Side-chain substitutions in an antibody Fv directed at a translational machinery protein

The starting Fv covers one face of a helix near the C-terminus of its target, a translational machinery protein, together with the strand and loop that precede it. This surface is rich in aromatic side chains and bordered by glutamates.

Target sequence: MSFFHAVLLIDHHTAKILQFDAKQVEIETVFEKTLHTRQHNSEVRTEHEFFTEVCNALDGITEILVVGSHMAQADFRRNIEKHHAAVAKRVVGWETVDHPTDAQLVAFARHYFAEHEREAQSPPAE

Starting Fv: VH: EVQLVQSGAEVKKPGESLKISCKGSGYTFSEYSVGWVRQMPGKGLEWMGMILLEFGFLYYSEKFKVQVTISADKSISTAYLQWSSLKASDTAMYYCARGGVFRYSPLDYWGQGTLVTVSS VL: DIVMTQTPLSLSVTPGQPASISCRSSQSLLYGNENRRFHWYLQKPGQSPQLLIYEVSKRFSGVPDRFSGSGSGTDFTLKISRVEAEDVGVYYCMQAAQTPSTFGQGTKVEIK

Backbone model:
């Protein structure tokens, strides 16, 4: 089941994907979980595999808002621009939020997508 | 008419606590944001942080994150800036200002400022 | 943090003459295809700051059309086509592209 919009809350160890429409929210969490407690010998492979799983979970979503720490966003952005161009083209924004609840994230994302739609339909900005 | 009215000037000693207020009127308070800006005597403007009331999000400049707490009470349309222990270097004018829905929105209406003087 | 550098820091202008203030950011302020996270404020003597220009070039309500803003990326300019006595004060640029938002150091405009 895929919705038109999603917000992705990402750090290096978990990603929460909230897909929604006007009435419903579906939540999926992607973990780097069992490799998280291992030594650094698996870190590089785990990060790329983790981001690939996140991108697979975003399949079918048309517009994506990415939220997370500056560092996690930068690393994810670099990865998807290099390895997942289709996902990168669907990202409409990158924003920093500190420890939001699911309800806060969805409310924020709804406003963000509404503003993005309004700007796309506006007369020339200047 | 949109207005932000701040609490009055404060004269404090180092180590004392302080909470100053910013009351918004003439608009739906909870749909906007409140930012806090410091101006040290004879100096320029410094962005301290803000609260996005619609979402309950808090943003701080790292410089101020440990030193102050930003909060609000939506039921009385009031935002707050609070110190647990003032220092002489906290002597400054403190402005609140209204922003839009997002952190990057301009600060369109400003309070009159609260002068805080911290001295022995 | 993004550093905003204004030039000049002080301007003395004959009434009716133009003025121009430059603001340069230490990093690009581009977001997607646009520079909309950049604003100008004016602080008149003894007053609170007031919004002047938002999103690079948009005049805030009540701001005369002698004020105009332009720029992109790292370089931004505020122009006053004809300075009037009421325009005296300190002008600040501000970026809102990254937390923390940051102001320039200010440009004091005075009448000769």
């Amino acid at each position: 089941m895929s919705f038109f919009h999603a917000v992705l809350l990402i750090d290096h160890h978990t990603a929460k994907i909230l897909q929604f429409d006007a009435k419903q929210v579906e939540i999926e969490t992607v973990f780097e979980k069992t490799l998280h407690t291992r030594q650094h010998n698996s870190e590089v492979r785990t990060e790329h595999e983790f981001f690939t799983e996140v991108c697979n979970a975003l399949d079918g979503i048309t517009e994506i808002l990415v939220v997370g720490s500056h560092m996690a966003q930068a690393d994810f952005r670099r990865n998807i621009e290099k390895h997942h161009a289709a996902v990168a083209k669907r990202v409409v924004g990158w924003e920093t939020v500190d420890h939001p609840t699911d309800a806060q994230l969805v409310a924020f994302a709804r406003h963000y997508f509404a503003e993005h739609e309004r700007e796309a339909q506006s007369p020339p900005a200047e | 008419e949109v207005q932000l009215v701040q609490s009055g000037a404060e004269v404090k000693k180092p180590g004392e606590s302080l909470k100053i207020s910013c009351k918004g009127s003439g608009y739906t308070f909870s749909e906007y944001s409140v930012g806090w800006v410091r101006q040290m005597p004879g100096k320029g403007l410094e962005w301290m942080g803000m609260i996005l009331l619609e979402f309950g999000f808090l943003y701080y400049s790292e410089k101020f994150k440990v030193q102050v707490t930003i909060s609000a009470d939506k039921s009385i349309s009031t935002a707050y800036l609070q110190w647990s222990s003032l220092k002489a270097s906290d002597t400054a004018m403190y402005y609140c200002a209204r922003g839009g829905v997002f952190r990057y929105s301009p600060l369109d209406y400003w309070g009159q400022g609260t002068l805080v003087t911290v001295s022995s | 943090d993004i550093v905003m550098t204004q030039t000049p820091l002080s301007l003395s202008v004959t009434p009716g003459q133009p003025a121009s203030i430059s603001c340069r950011s230490s990093q690009s302020l581009l977001y997607g295809n646009e520079n909309r996270r950049f604003h100008w404020y004016l602080q008149k003597p003894g007053q609170s700051p007031q919004l002047l220009i938002y999103e690079v070039s948009k005049r805030f309500s009540g701001v005369p059309d002698r004020f105009s803003g332009s720029g992109s990326g790292t370089d931004f300019t505020l122009k006053i086509s004809r300075v009037e006595a009421e325009d005296v004060g300190v002008y600040y640029c501000m970026q809102a592209a990254q937390t923390p938002s940051t102001f320039g150091q200010g440009t004091k405009v005075e009448i000769k």

Numbering is sequential along each chain and follows no antibody scheme. Binder residues carry the prefix VH or VL, and all others belong to the target. Initially, CDR-H2 and CDR-H3 lie against F108, H111 and Y112 of the helix, while CDR-L1 meets G93 to E95. The structures and binding effects described here are all computed predictions, and none has been measured. Each variant is built from and compared with the reference, the best design up to that point.

1. VH E54→L/F55→L is predicted to weaken binding. In the reference both residues rest against H111, and VH F55 also touches A107 and F108 and forms a backbone hydrogen bond to Q104. The variant cannot be placed reliably on the target, so its contacts offer no explanation, and neither substitution can be singled out.

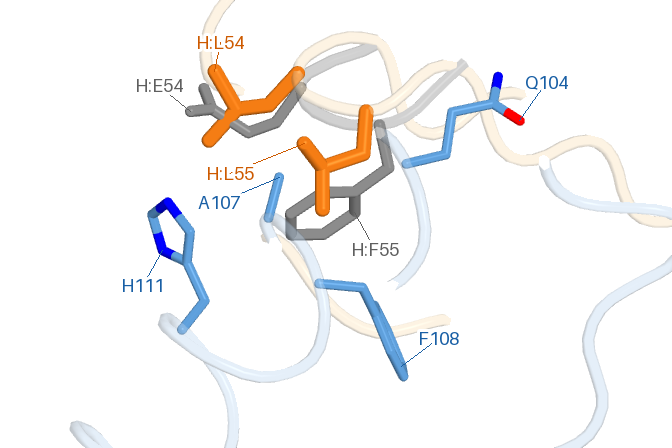
VH E54→L/F55→L laid onto the reference pose near Q104, A107, F108 and H111, with old side chains gray, new ones orange and target residues blue. Only one of the repeated predictions is pictured each time, with dashes for its possible hydrogen bonds; a bond that most other predictions lack is treated as absent in the text.

2. VH S33→G/E54→P with VL Y31→D leaves predicted binding about the same. VH P54 gives up the contact with H111, and VL D31 loses the tyrosine's contact with G93 and hydrogen bond to the W94 backbone. VH position 33 makes no stable contact either way. The lost interactions appear dispensable, and the starting design remains the reference.

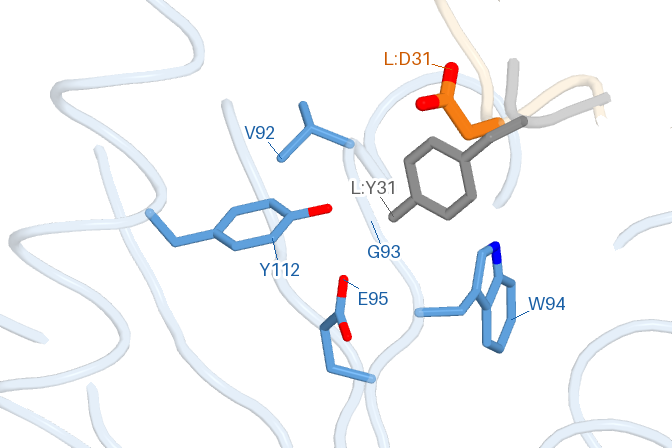
VL Y31→D beside V92, G93, W94, E95 and Y112.

3. With VH Y104→W and VL N33→R, the modelled interface improves. VH W104 keeps the contact with Y112 and also reaches E95, plausibly through its larger ring system. VL R33 grazes H116 and A120, where the asparagine had no lasting partner. Either substitution could be responsible, and both are carried forward.

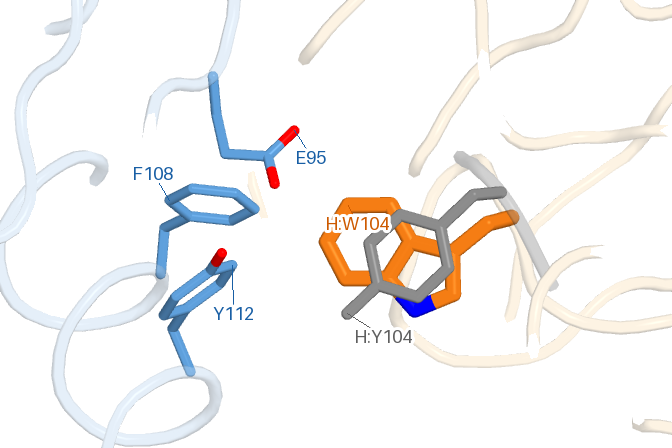
VH Y104→W with E95, F108 and Y112.

4. VH R103→P with VL Y31→F makes no appreciable difference to the modelled interface and is not retained. The proline drops a marginal contact with E95, and the phenylalanine keeps none of the tyrosine's interactions with G93 and W94. Again, those interactions seem to contribute little.

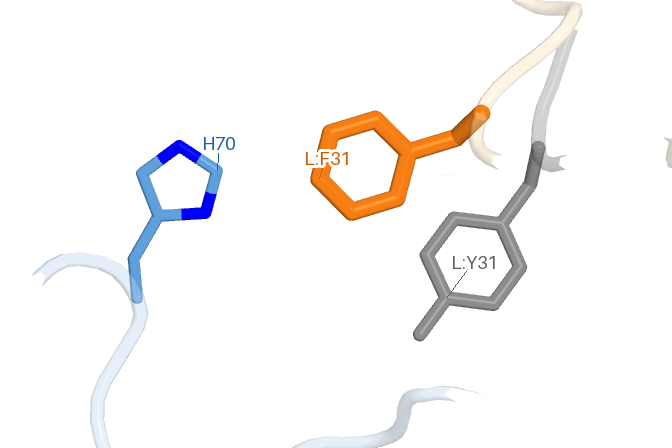
VL Y31→F near H70, with the reference binder laid onto the variant's pose.

5. VL Y31→D/R36→F/K58→R is predicted to strengthen binding. The binder shifts, and VL D31 leaves G93 and W94 for a salt bridge with R77. VL F36 exchanges the arginine's salt bridges to E115 and E119 for contact with P124, while VL R58 gains a hydrogen bond to the S122 backbone. Aromatic rings pack well against proline, and engaging the target's C-terminal tail may outweigh both the lost bridges and a new like-charge approach of VL E55 to E115. All three substitutions enter the reference.

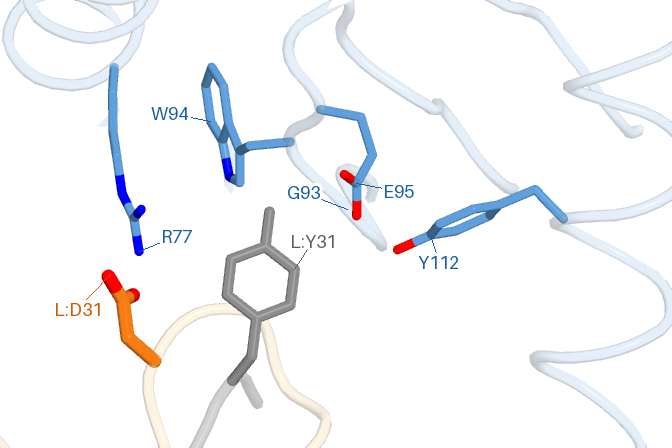
VL Y31→D with R77, G93, W94, E95 and Y112.

6. The substitutions VL R37→I/S57→P cause the modelled interface to deteriorate. Isoleucine cannot keep the salt bridge to E95, and proline loses the serine's hydrogen bond to the A125 backbone. The binder moves, taking VL F36 off P124, although VL R33 gains a hydrogen bond to Y112. The two original polar residues may help to hold VL in position.

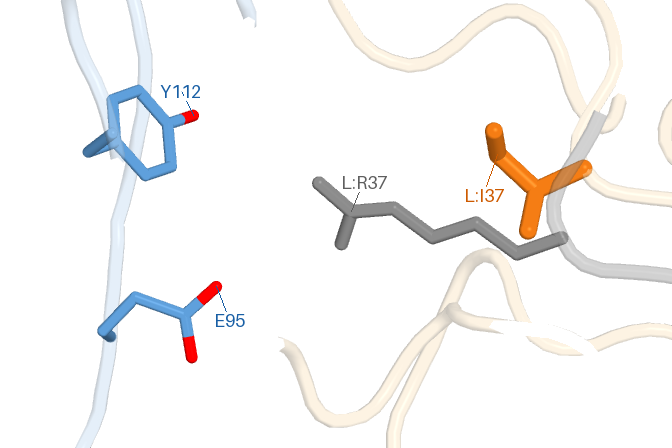
VL R37→I beside E95 and Y112.

7. VH F102→M with VL V56→A is predicted to strengthen binding greatly, and becomes the reference. Methionine retains contact with F108, H111 and Y112 but no longer touches E115, while VL position 56 has no stable contact before or after. Elsewhere, VL N35 gains P124, VL F36 gains E119, and VL R37 forms a salt bridge with E119. The links from VH Y59 to T96, VH W104 to E95 and VL D31 to R77 disappear. A flexible methionine may fit the aromatic patch in a way that lets VL settle toward the tail, although this variant cannot separate the two substitutions.

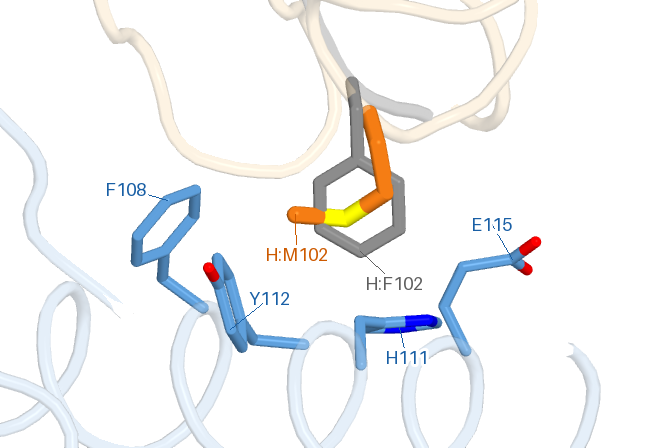
VH F102→M among F108, H111, Y112 and E115.

8. On combining VH M102→F with VL R33→N, the modelled interface deteriorates sharply. In the reference, VL R33 lies against H116, hydrogen-bonds to its side chain and backbone, and pairs with E119; the shorter, neutral asparagine only brushes E119. VH F102 touches E115 again, VL R37 switches from E119 back to E95, and the earlier VH contacts with E95 and T96 return. Contacts near the strand seem a poor exchange for those at the helix end.

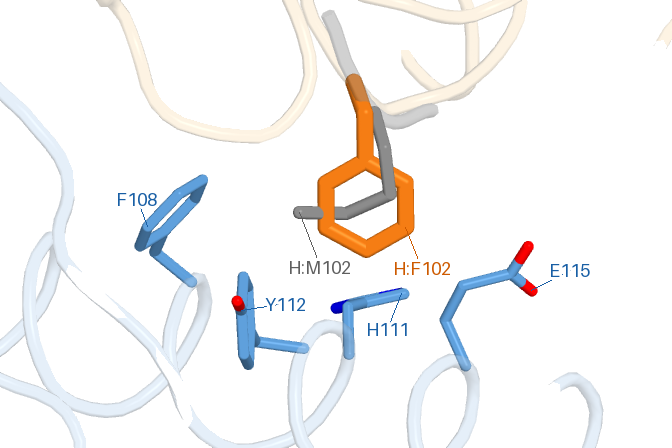
VH M102→F with F108, H111, Y112 and E115.

9. VL F36→D/R37→E is predicted to weaken binding severely. Aspartate loses the ring's packing against E119, S122, P123 and P124, and glutamate replaces a salt bridge to E119 with a like-charge encounter. VL R33 also releases H116, while VL E34 picks up E119 and A120. Added negative charge probably suits this acidic stretch poorly, compounding the lost packing.

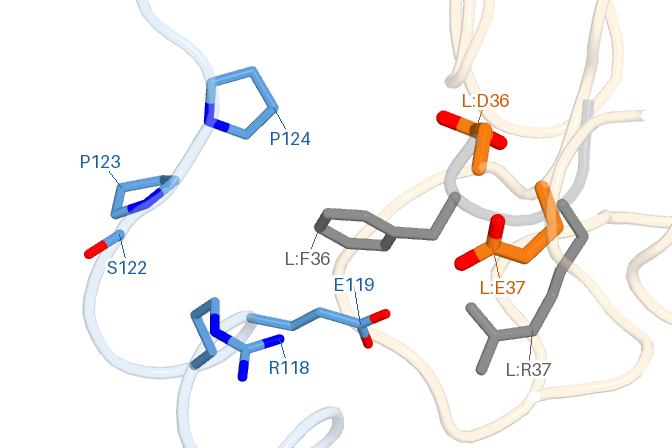
VL F36→D/R37→E beside R118, E119 and S122 to P124.

10. VH M102→F with VL R33→N/F36→R produces a large deterioration of the modelled interface. VH F102 regains E115, and VL N33 gives up H116 and scarcely reaches E119. VL R36 forms a salt bridge to E119, but VL R37 loses its own, and the phenylalanine's packing along the tail is gone. The new charge pair does not rescue the substitutions of variant 8.

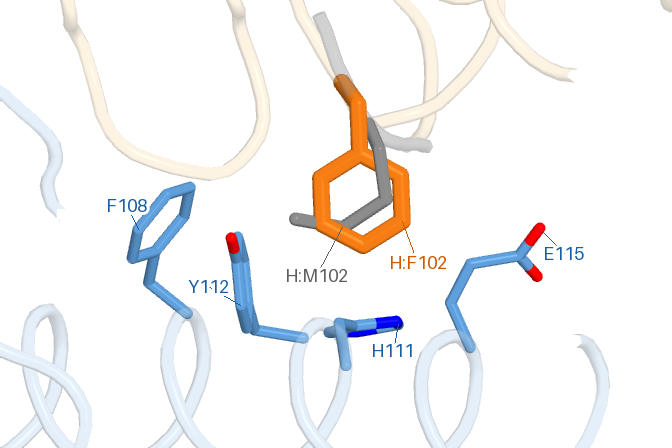
VH M102→F in this variant, shown against F108, H111, Y112 and E115.

11. For VH F55→L with VL R37→N, predicted binding is much weaker. Leucine preserves the backbone hydrogen bond to Q104 and contact with A107 and F108, but falls short of H111. VL N37 loses the bridge to E119, and VL R33 leaves H116 for E95. New contacts from VH W104 to E95 and E115 apparently fail to offset these losses in both chains.

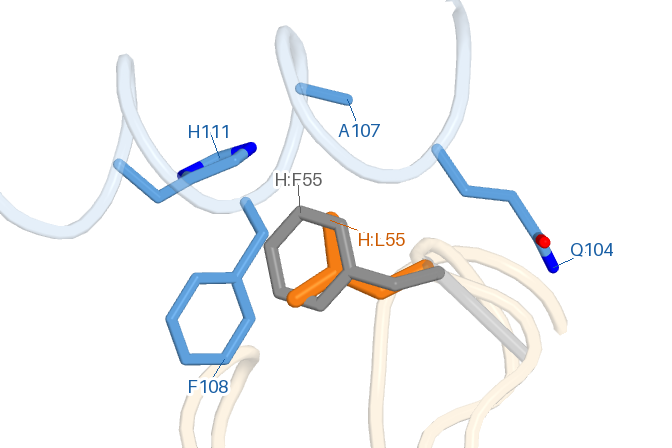
VH F55→L next to Q104, A107, F108 and H111.

12. VH F55→Q with VL F36→W is predicted to weaken binding considerably. Glutamine keeps the Q104 hydrogen bond and F108 contact but loses A107 and H111, while VH L52 gains F108. Tryptophan touches the same four residues as VL F36, although VL R33 loses its bond to the H116 backbone. Reduced packing at VH position 55 is the likelier cause, but a cost from the bulkier tryptophan cannot be excluded.

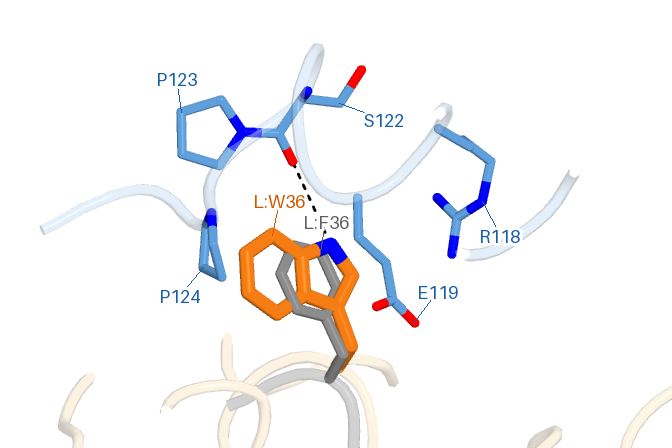
VL F36→W with R118, E119 and S122 to P124.

13. With VH F55→I/Y59→K/M102→G, the modelled interface deteriorates greatly. In the reference, VH F55 and VH M102 both cover F108 and H111, whereas VH Y59 only skims the target. No dependable placement emerges for the variant, so the idea that it strips too much packing from the aromatic patch rests on the old contacts alone.

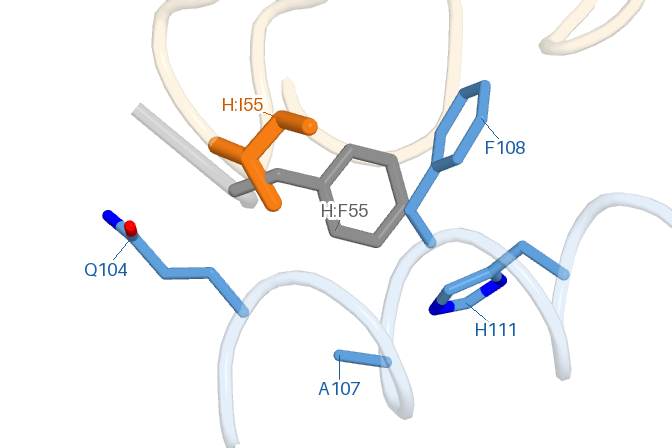
VH F55→I with Q104, A107, F108 and H111.

14. VH W104→F with VL F36→R is predicted to weaken binding markedly. The smaller ring of VH F104 still meets Y112 and E115. VL R36 touches E119 and hydrogen-bonds to the S122 backbone but leaves both tail prolines. VL N35 also loses P124 and VL S57 loses A125, suggesting a looser hold on the tail despite a new bond from VL R58 to S122.

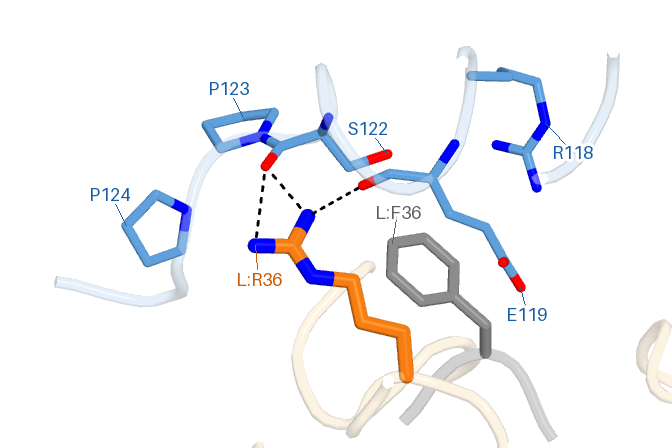
VL F36→R near R118, E119 and S122 to P124.

15. VL R33→N/F36→R weakens predicted binding. VL N33 loses H116 and the bridge to E119, while VL R36 trades proline packing for hydrogen bonds to the backbone of E119 and S122. Variant 10 differs only by VH M102→F and suffers a larger loss, which supports a contribution from the methionine itself. The larger loss in variant 14 hints that VH W104 matters too, although the residues it touches do not explain why.

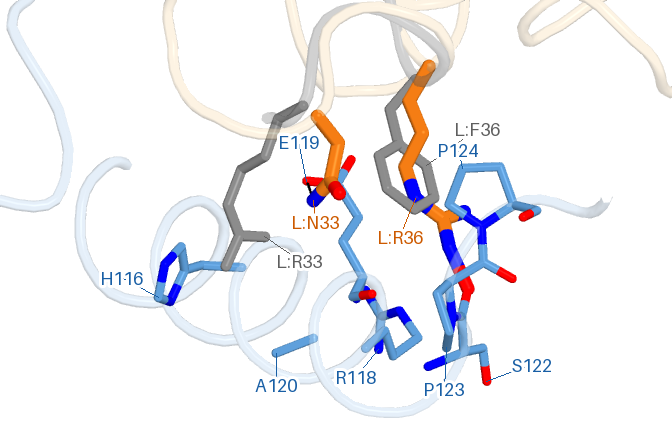
VL R33→N/F36→R with H116, R118 to A120 and S122 to P124.

16. Under VH R103→T with VL S57→Y, the modelled interface deteriorates steeply. Threonine loses a salt bridge to E95, a contact that was only marginal when variant 4 removed this arginine. Tyrosine lies against P124 and A125 but forfeits the hydrogen bond to the A125 backbone. VH Y59 regains T96, while VL R33 loses part of its hold on H116. Any of these lost polar interactions could account for the result.

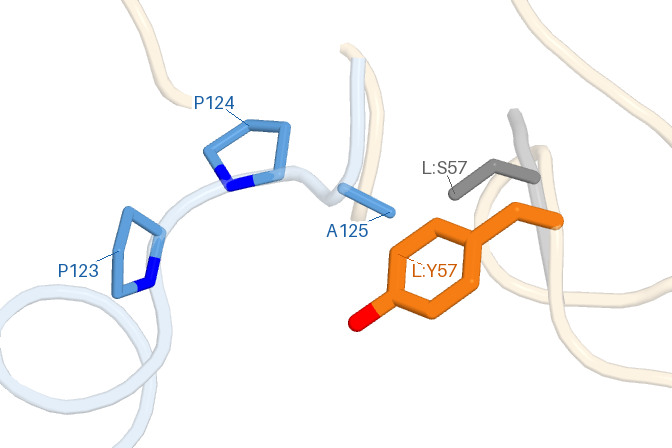
VL S57→Y beside P123, P124 and A125.

17. VH V101→P with VL R33→N is predicted to weaken binding. Proline maintains the valine's contact with H111, whereas VL N33 keeps none of the arginine's interactions with H116 and E119. The contacts therefore point to the VL substitution, in line with the other variants that carry it, although it is never tested alone.

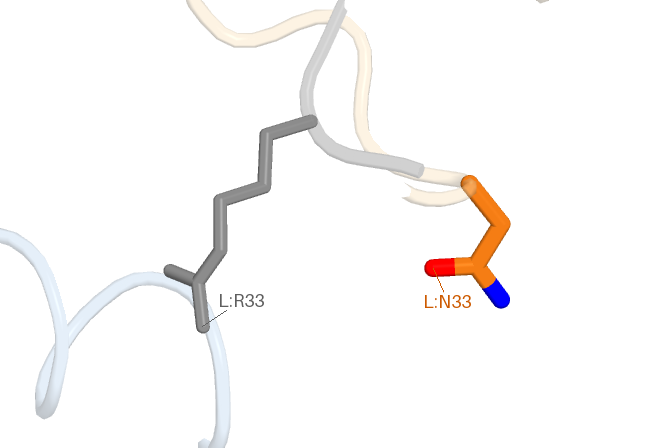
VL R33→N with the reference binder laid onto the variant's pose, and no target residue near enough to be drawn.

The best design overall is variant 7, which carries VH F102→M/Y104→W and VL Y31→D/N33→R/R36→F/V56→A/K58→R. Its interface is modelled with confidence, and it is predicted to bind far more strongly than the starting Fv.

Final Fv: VH: EVQLVQSGAEVKKPGESLKISCKGSGYTFSEYSVGWVRQMPGKGLEWMGMILLEFGFLYYSEKFKVQVTISADKSISTAYLQWSSLKASDTAMYYCARGGVMRWSPLDYWGQGTLVTVSS VL: DIVMTQTPLSLSVTPGQPASISCRSSQSLLDGRENFRFHWYLQKPGQSPQLLIYEASRRFSGVPDRFSGSGSGTDFTLKISRVEAEDVGVYYCMQAAQTPSTFGQGTKVEIK

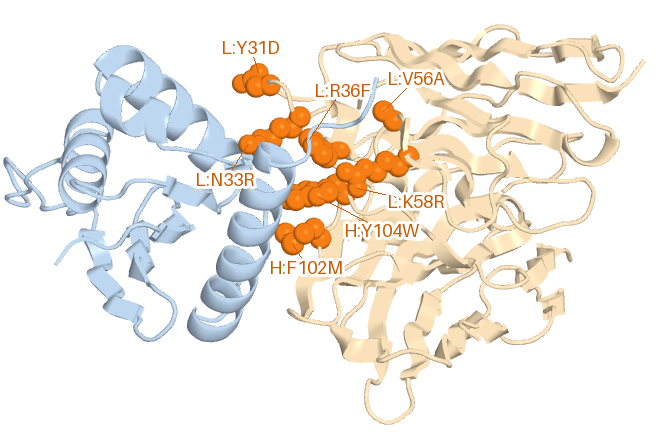
The final complex, with the target pale blue, the binder pale orange and side chains that differ from the start as orange spheres.

On this target, the predictions favor hydrophobic cover over the aromatic helix face. VH F55 spans A107, F108 and H111, VH F57 reaches from V97 and P100 to Q104 and F108, and VH V101 touches H111. Flexible methionine is preferred to phenylalanine at VH position 102, beside a large aromatic at VH position 104. Around this core, they favor arginines facing glutamates: VH R103 at E95, and VL R33 and VL R37 at E119, with VL R33 also holding H116. The tail is best met by phenylalanine at VL position 36, against the prolines, and a small hydrogen-bonding residue at VL position 57.

Because the substitutions come in groups, most of these preferences are inferences. With that reservation, the predictions favor avoiding non-aromatic residues at VH position 55, charged residues at VL position 36, acidic residues facing E119, and shorter neutral replacements for the arginines at VL positions 33 and 37.